# Reviewing a minibinder against a DUF4440 domain-containing protein

The site on this DUF4440 domain-containing protein from Gammaproteobacteria is largely polar. Acidic, basic and hydroxyl-bearing side chains surround a few small hydrophobic ones, spread over helix, strand and loop. A binder has to displace water from this surface and compensate for the hydrogen bonds that the water supplies.

Target sequence: MLLETLIALERSLHAEKRKDAGWLDAILHADFHEITRSGTAVSRAETLSALINDPVHQPIAGTDYQLVTVAPSHALLHYRSDNQDGTRSTLRTSYWVMNDASRWQLFFHQGTPAAEC

Starting minibinder, 89 residues: SRIRELMSPRNRRRLDRLLARLESVPGLTPRQERIRERYTRQILAAAMRAGPGFDAESRDRIFDMYLDRLEDFAEDFERMVAREKAAAQ

Predicted structure:
């Protein structure tokens, strides 16, 4: 199922796999960019450096995953993420594209602080 | 201190606020003090390792990502201290 495939890929970016520079280079699209929770637009190279050097490996609990297939090779994954204690809730969107080798790559990510209820 | 000198004024103010937030937590045990110092040092050291090879603007964007991590830690630390204080009753 595409949804489960993209959830697994998304989760790997928050796991020990992200320390594998070769895997990161393969999973991030050549034109990848993101907007951080604090409102900063960052490049592919900046994200790669930050991910490789990040000392924290706490799992981020993702919920409310929703898939929107824009085209056969283009998908939006929407979800909410929380820190392990339920704090710093973030609404997130990842734009995934399939490359010529039939592998999904992350093209864009944005996190927005969630309104707390 | 050297990372602070490399930051933009905006990120420097953000760093100062986060460090003050961490220092303001009262009644820490020696263990809790060591946790605060070790994790704060680890995060800032990682920011310094991630910056080489980038111009000043890109480096400041990397610092902003690590300030997000420091904010996560500050919140987790406050909650840990509160939980341990309640458990010691």
């Amino acid at each position: 199922m595409l949804l489960e495939t993209l959830i697994a890929l998304e989760r790997s970016l928050h796991a020990e796999k992200r320390k594998d520079a070769g895997w990161l280079d393969a999973i991030l699209h050549a034109d990848f960019h993101e907007i951080t929770r604090s409102g900063t637009a960052v490049s592919r190279a900046e994200t790669l450096s930050a991910l490789i050097n990040d000392p924290v490996h706490q799992p981020i609990a993702g919920t409310d995953y929703q898939l929107v297939t824009v085209a056969p090779s283009h998908a939006l994954l929407h979800y909410r993420s929380d820190n392990q204690d339920g704090t710093r809730s973030t609404l997130r969107t990842s734009y995934w594209v399939m490359n010529d080798a039939s592998r999904w790559q992350l093209f864009f990510h944005q996190g927005t602080p969630a309104a707390e209820c | 201190s050297r990372i602070r000198e490399l930051m933009s004024p905006r990120n420097r103010r953000r760093l100062d606020r986060l460090l003050a937030r961490l220092e303001s937590v009262p009644g820490l045990t020696p263990r809790q003090e060591r946790i605060r110092e070790r994790y704060t040092r680890q995060i800032l050291a990682a920011a310094m390792r991630a910056g080489p090879g980038f111009d000043a603007e890109s480096r400041d964007r990397i610092f902003d990502m690590y300030l997000d991590r420091l904010e996560d830690f500050a919140e987790d630390f406050e909650r840990m201290v509160a939980r341990e204080k309640a458990a010691a009753q």

All structures and binding outcomes here are computed predictions, with no affinity measurements behind them. Each variant is made from, and compared with, the incumbent, the best design up to that point.

## 1. p.Phe54Ser

Binder Phe54 sits in a loop and rests against Ala45, Glu46 and Ser49 of a target helix. With serine, predicted affinity falls sharply, and the incumbent stays. The variant has no reliably modelled binding mode, plausibly because a small hydroxyl group cannot cover the surface that the ring does.

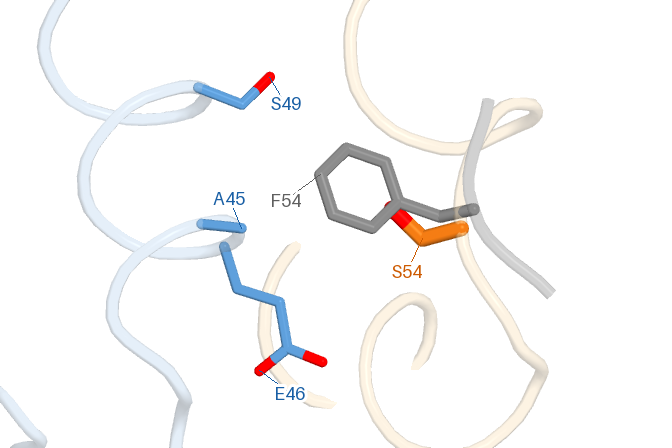
p.Phe54Ser overlaid on the incumbent's pose, with the old side chain gray, the new one orange, and target Ala45, Glu46 and Ser49 blue. The close-ups each come from a single predicted structure, whose polar contacts are dashed; the text counts only contacts that most of the models share.

## 2. p.Phe54Leu

Leucine replaces the same ring over target Ala45, Glu46 and Ser49. The mutation is predicted to weaken binding greatly and is dropped. No dependable complex emerges, which suggests that hydrophobicity alone cannot substitute for a broad, flat ring.

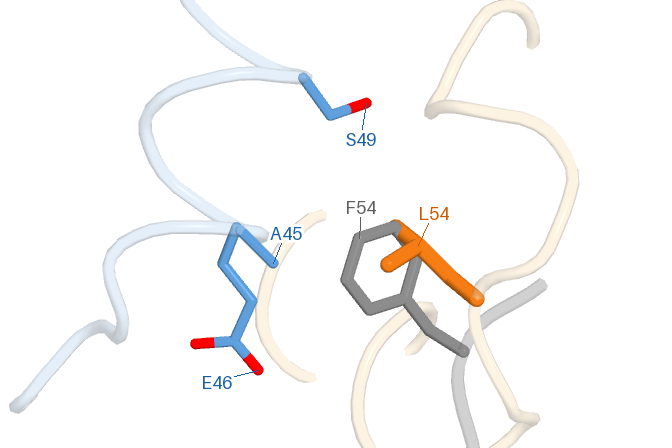
p.Phe54Leu beside target Ala45, Glu46 and Ser49.

## 3. p.Leu28Val

Binder Leu28 is a loop residue with no persistent target contact. Predicted binding is essentially unchanged, so the incumbent keeps leucine. Valine also stays clear of the target, which probably explains the tolerance. Elsewhere, binder Met65 gains a contact with target Thr47, to no evident benefit.

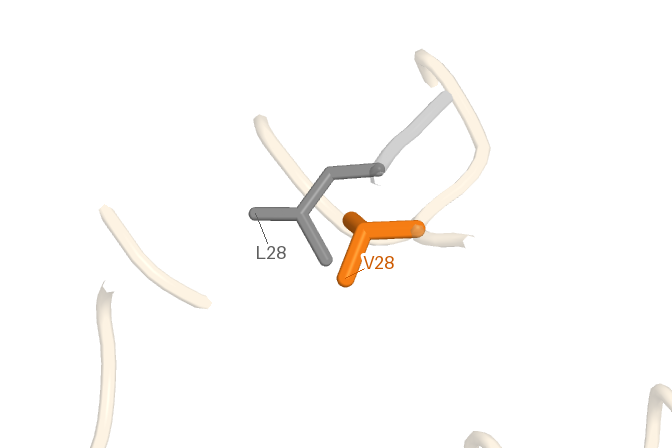
p.Leu28Val, with no target residue near enough to draw.

## 4. p.Arg61Glu

On binder helix 4, Arg61 lies across target Thr40, Val42 and Glu46, forming a salt bridge with the last. Reversing its charge drastically reduces predicted binding, and arginine stays. The variant cannot be placed on the target with confidence. A likely cause is that attraction to Glu46 becomes repulsion.

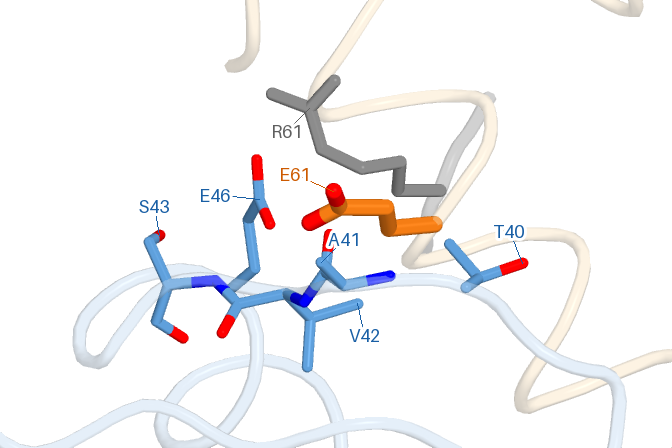
p.Arg61Glu overlaid on the incumbent's pose, near target Thr40, Val42 and Glu46.

## 5. p.Asp76Ser

Further along helix 4, binder Asp76 only grazes target Gln58, Asn83 and Thr87. Predicted affinity rises with serine, and this variant becomes the incumbent. Ser76 hydrogen-bonds to target Gln58 and Asp85. A neutral hydroxyl probably suits this spot because it can donate a bond to Asp85, which a carboxylate would tend to repel.

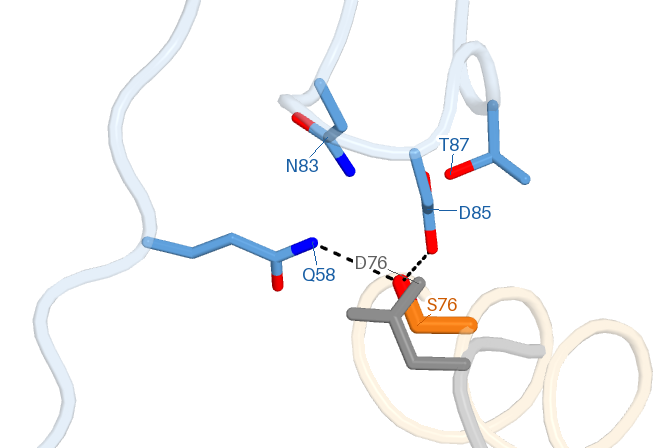
p.Asp76Ser among target Gln58, Asn83, Asp85 and Thr87.

## 6. p.Asp68Thr

Binder Asp68, also on helix 4, hydrogen-bonds to target Ser38. Threonine is predicted to weaken binding severely and is not kept. It makes only glancing contact with target Arg37, Ser38 and Arg88. Besides the hydrogen bond, the mutation removes a negative charge near these arginines, which may be the costlier loss.

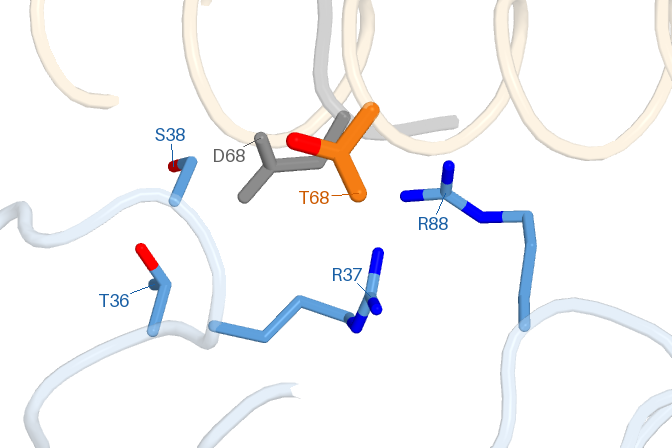
p.Asp68Thr near target Thr36, Arg37, Ser38 and Arg88.

## 7. p.Ala46Gly

Ala46, on binder helix 3, sits against target Pro55. Predicted binding is improved by removing its methyl group, and Gly46 joins Ser76 in the incumbent. Glycine just brushes target Asn53 and Pro55, while binder Tyr66 gains a hydrogen bond to the Asn53 backbone. Glycine usually costs helix stability, but here it may let the target settle closer.

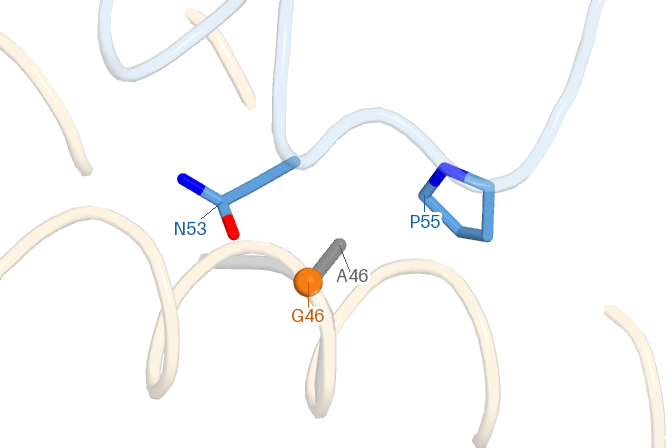
p.Ala46Gly opposite target Asn53 and Pro55.

## 8. p.Arg49Leu

Binder Arg49, on helix 3, leans on target Asn53 and hydrogen-bonds to its backbone. Predicted affinity falls steeply with leucine, so the incumbent stands. The variant's position on the target is uncertain. Leucine's side chain cannot donate a hydrogen bond, so the loss of that backbone link is a reasonable explanation.

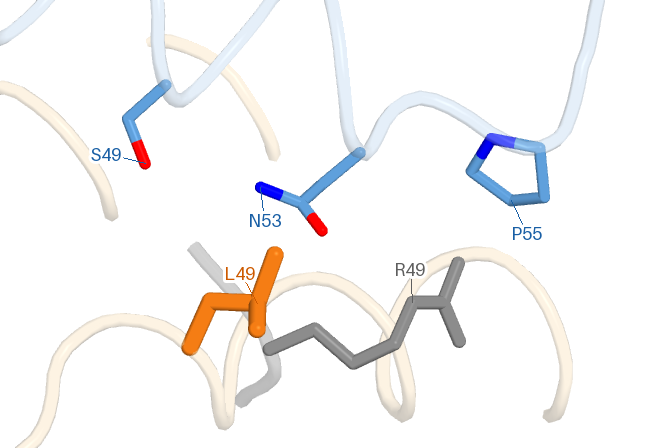
p.Arg49Leu overlaid on the incumbent's pose, near target Ser49, Asn53 and Pro55.

## 9. p.Gln42Val

Gln42, on binder helix 3, contacts target Pro55. Valine reduces predicted binding and is set aside. It still meets Pro55, but binder Tyr39 loses its contact with target Val56. Exchanging a flexible side chain for a stiffer shape may disturb the fit along this target loop.

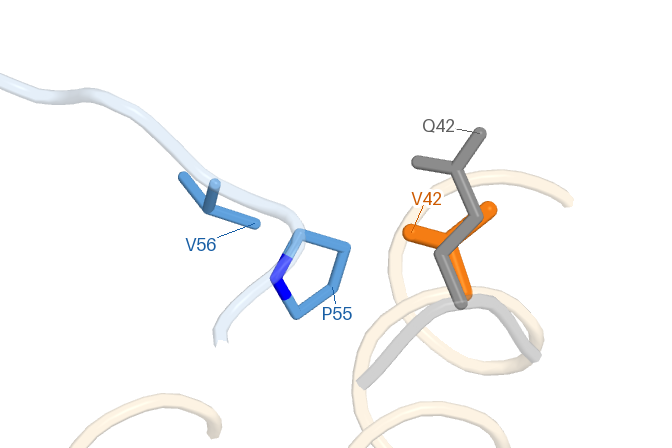
p.Gln42Val beside target Pro55 and Val56.

## 10. p.Arg79Val

In the incumbent, Arg79 on helix 4 lies against target Asp85 and Thr87. Valine is predicted to strengthen binding, and it is carried forward with Gly46 and Ser76. Val79 has little contact with either residue, but binder Arg83 now hydrogen-bonds to the Asp85 backbone. The benefit may be indirect, with the shorter side chain making room for its neighbour one turn away.

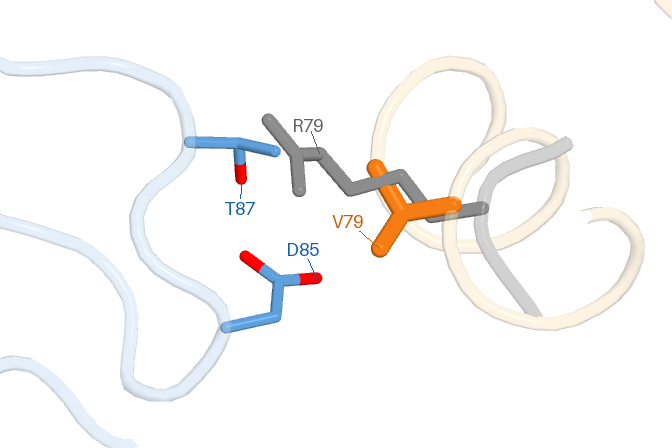
p.Arg79Val near target Asp85 and Thr87.

## 11. p.Gln42Phe

An aromatic ring replaces binder Gln42, which rests on target Pro55. Predicted affinity falls by a wide margin, and glutamine stays. Although aromatic rings often stack well on proline, Phe42 makes only faint contact with Pro55. As with valine, the side chain may be unable to follow the loop as glutamine does, though the contacts do not explain so large a loss.

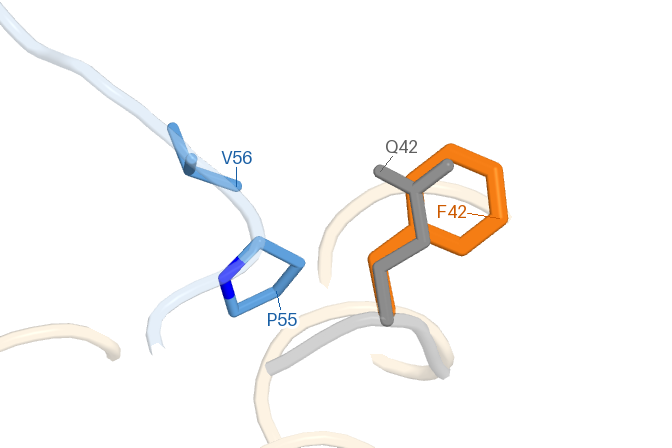
p.Gln42Phe beside target Pro55 and Val56.

## 12. p.Phe54Met

Flexible methionine takes the place of binder Phe54 against target Ala45, Glu46 and Ser49. Predicted binding is greatly reduced, leaving the incumbent as it is. Met54 reaches Ala45 and Glu46 but loses Ser49. Together with the serine and leucine variants, this points to a need for a rigid ring that spans the whole patch.

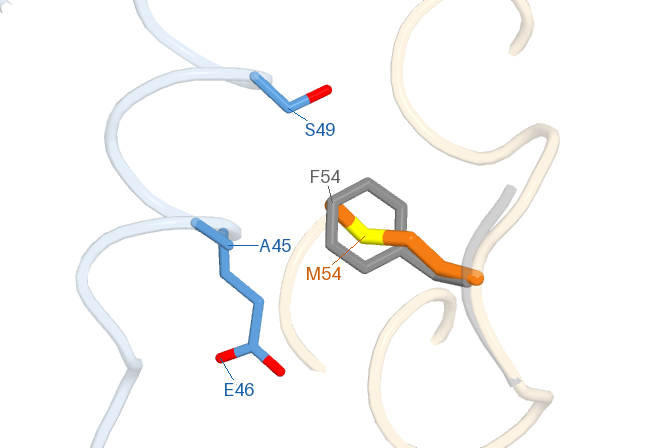
p.Phe54Met beside target Ala45, Glu46 and Ser49.

## 13. p.Gly46Ser

Binder Gly46 lies lightly against target Asn53 and Pro55. Serine is predicted to weaken binding, so glycine is retained. Ser46 contacts Pro55 and hydrogen-bonds to the Asn53 backbone, but binder Arg49 loses both its hydrogen bond and its packing with Asn53. Since alanine also trails glycine, even a small side chain seems to crowd this region, and the new bond apparently displaces a more useful one.

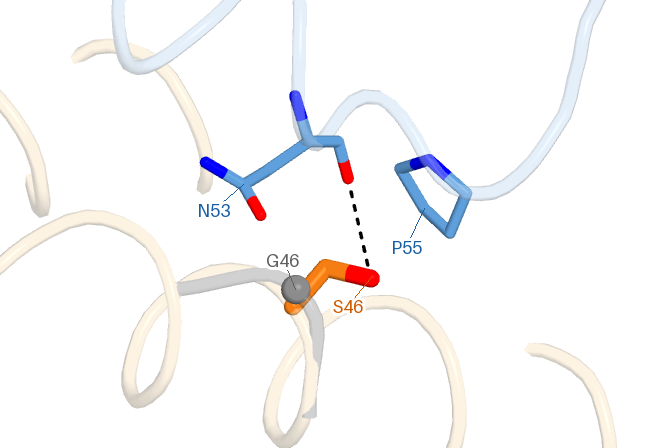
p.Gly46Ser opposite target Asn53 and Pro55.

## 14. p.Arg69Ile

Binder Arg69, on helix 4, lies against target Asp54 in a salt bridge, but is also close to the like charge of target Arg18. With isoleucine, predicted affinity falls heavily, and the mutation is discarded. No well-defined bound arrangement is predicted. The pairing with Asp54 probably outweighs any repulsion from Arg18.

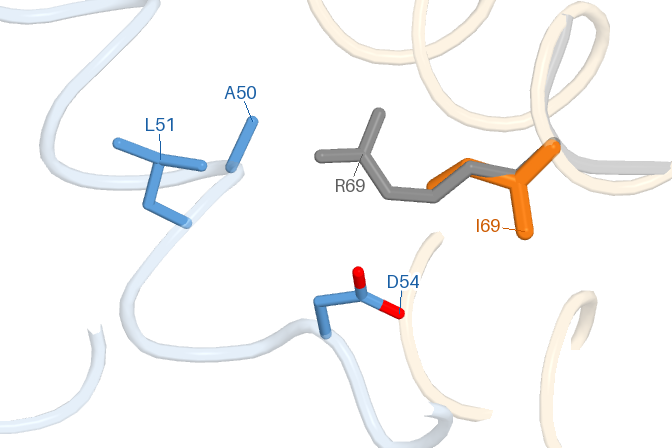
p.Arg69Ile overlaid on the incumbent's pose, near target Ala50, Leu51 and Asp54.

## 15. p.Tyr66Phe

Tyr66, on binder helix 4, rests on target Ala50 and Asp54 and hydrogen-bonds to the backbone of both and of Asn53. Removing its hydroxyl leaves predicted binding about the same, and the incumbent keeps tyrosine. Phe66 sits against the same target residues, while binder Ile43 gains contact with target Val56. Either the hydroxyl's bonds merely repay the cost of shedding water, or the new packing may offset their loss.

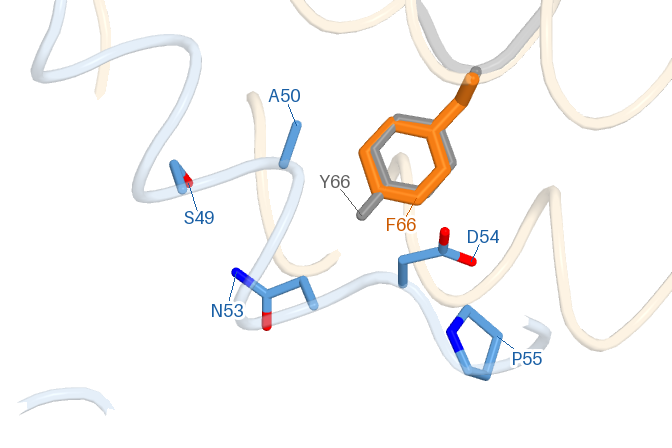
p.Tyr66Phe among target Ser49, Ala50, Asn53, Asp54 and Pro55.

## 16. p.Asp68Ser

Serine replaces binder Asp68, a hydrogen-bond partner of target Ser38. The change is predicted to weaken binding markedly, and aspartate remains. Ser68 still bonds to Ser38, so that bond alone appears insufficient. Serine and threonine both lack the carboxylate, which suggests that longer-range attraction to target Arg37 and Arg88 matters.

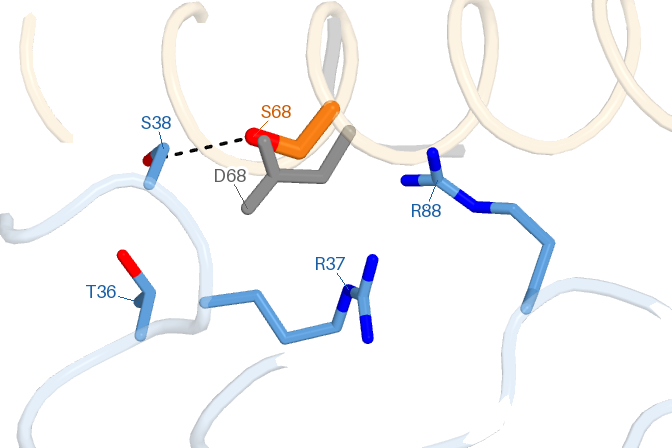
p.Asp68Ser near target Thr36, Arg37, Ser38 and Arg88.

## The resulting design

The best design overall is p.Ala46Gly + p.Asp76Ser + p.Arg79Val. Its predicted binding is greatly improved over the start, and its interface is modelled with confidence.

Final sequence: SRIRELMSPRNRRRLDRLLARLESVPGLTPRQERIRERYTRQILAGAMRAGPGFDAESRDRIFDMYLDRLEDFAESFEVMVAREKAAAQ

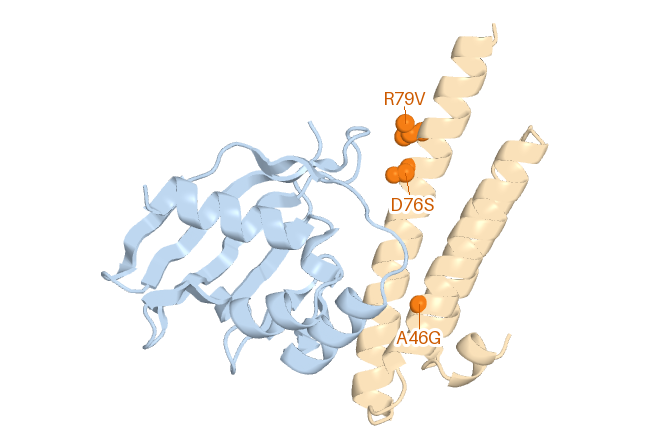
The final complex, with the target pale blue, the binder pale orange, and the side chains that differ from the start as orange spheres.

## What this target wants from a binder

The predictions favor phenylalanine at binder position 54, covering target Ala45, Glu46 and Ser49, together with complementary charges along helix 4. Binder Arg61 pairs with target Glu46, binder Arg69 pairs with target Asp54, and binder Asp68 bonds to target Ser38 near the target's arginines. On helix 3, they favor glutamine at 42 against target Pro55, glycine at 46, and arginine at 49 to reach the backbone of target Asn53. Near target Asp85, smaller neutral residues fare better: serine at binder position 76 and valine at 79. Position 66 accepts tyrosine or phenylalanine, and position 28 leucine or valine.

In the final model, binder Ser58, Ile62, Asp64 and Met65 also contact the target, and binder Glu71, Asp72 and Glu75 form salt bridges with target Arg88, but no variant tests their worth.

The predictions argue against non-aromatic residues at binder position 54, losing the charges at 49, 61, 68 or 69, and β-branched or aromatic residues at 42. They also disfavor a side chain at 46, even one that brings a hydrogen bond of its own.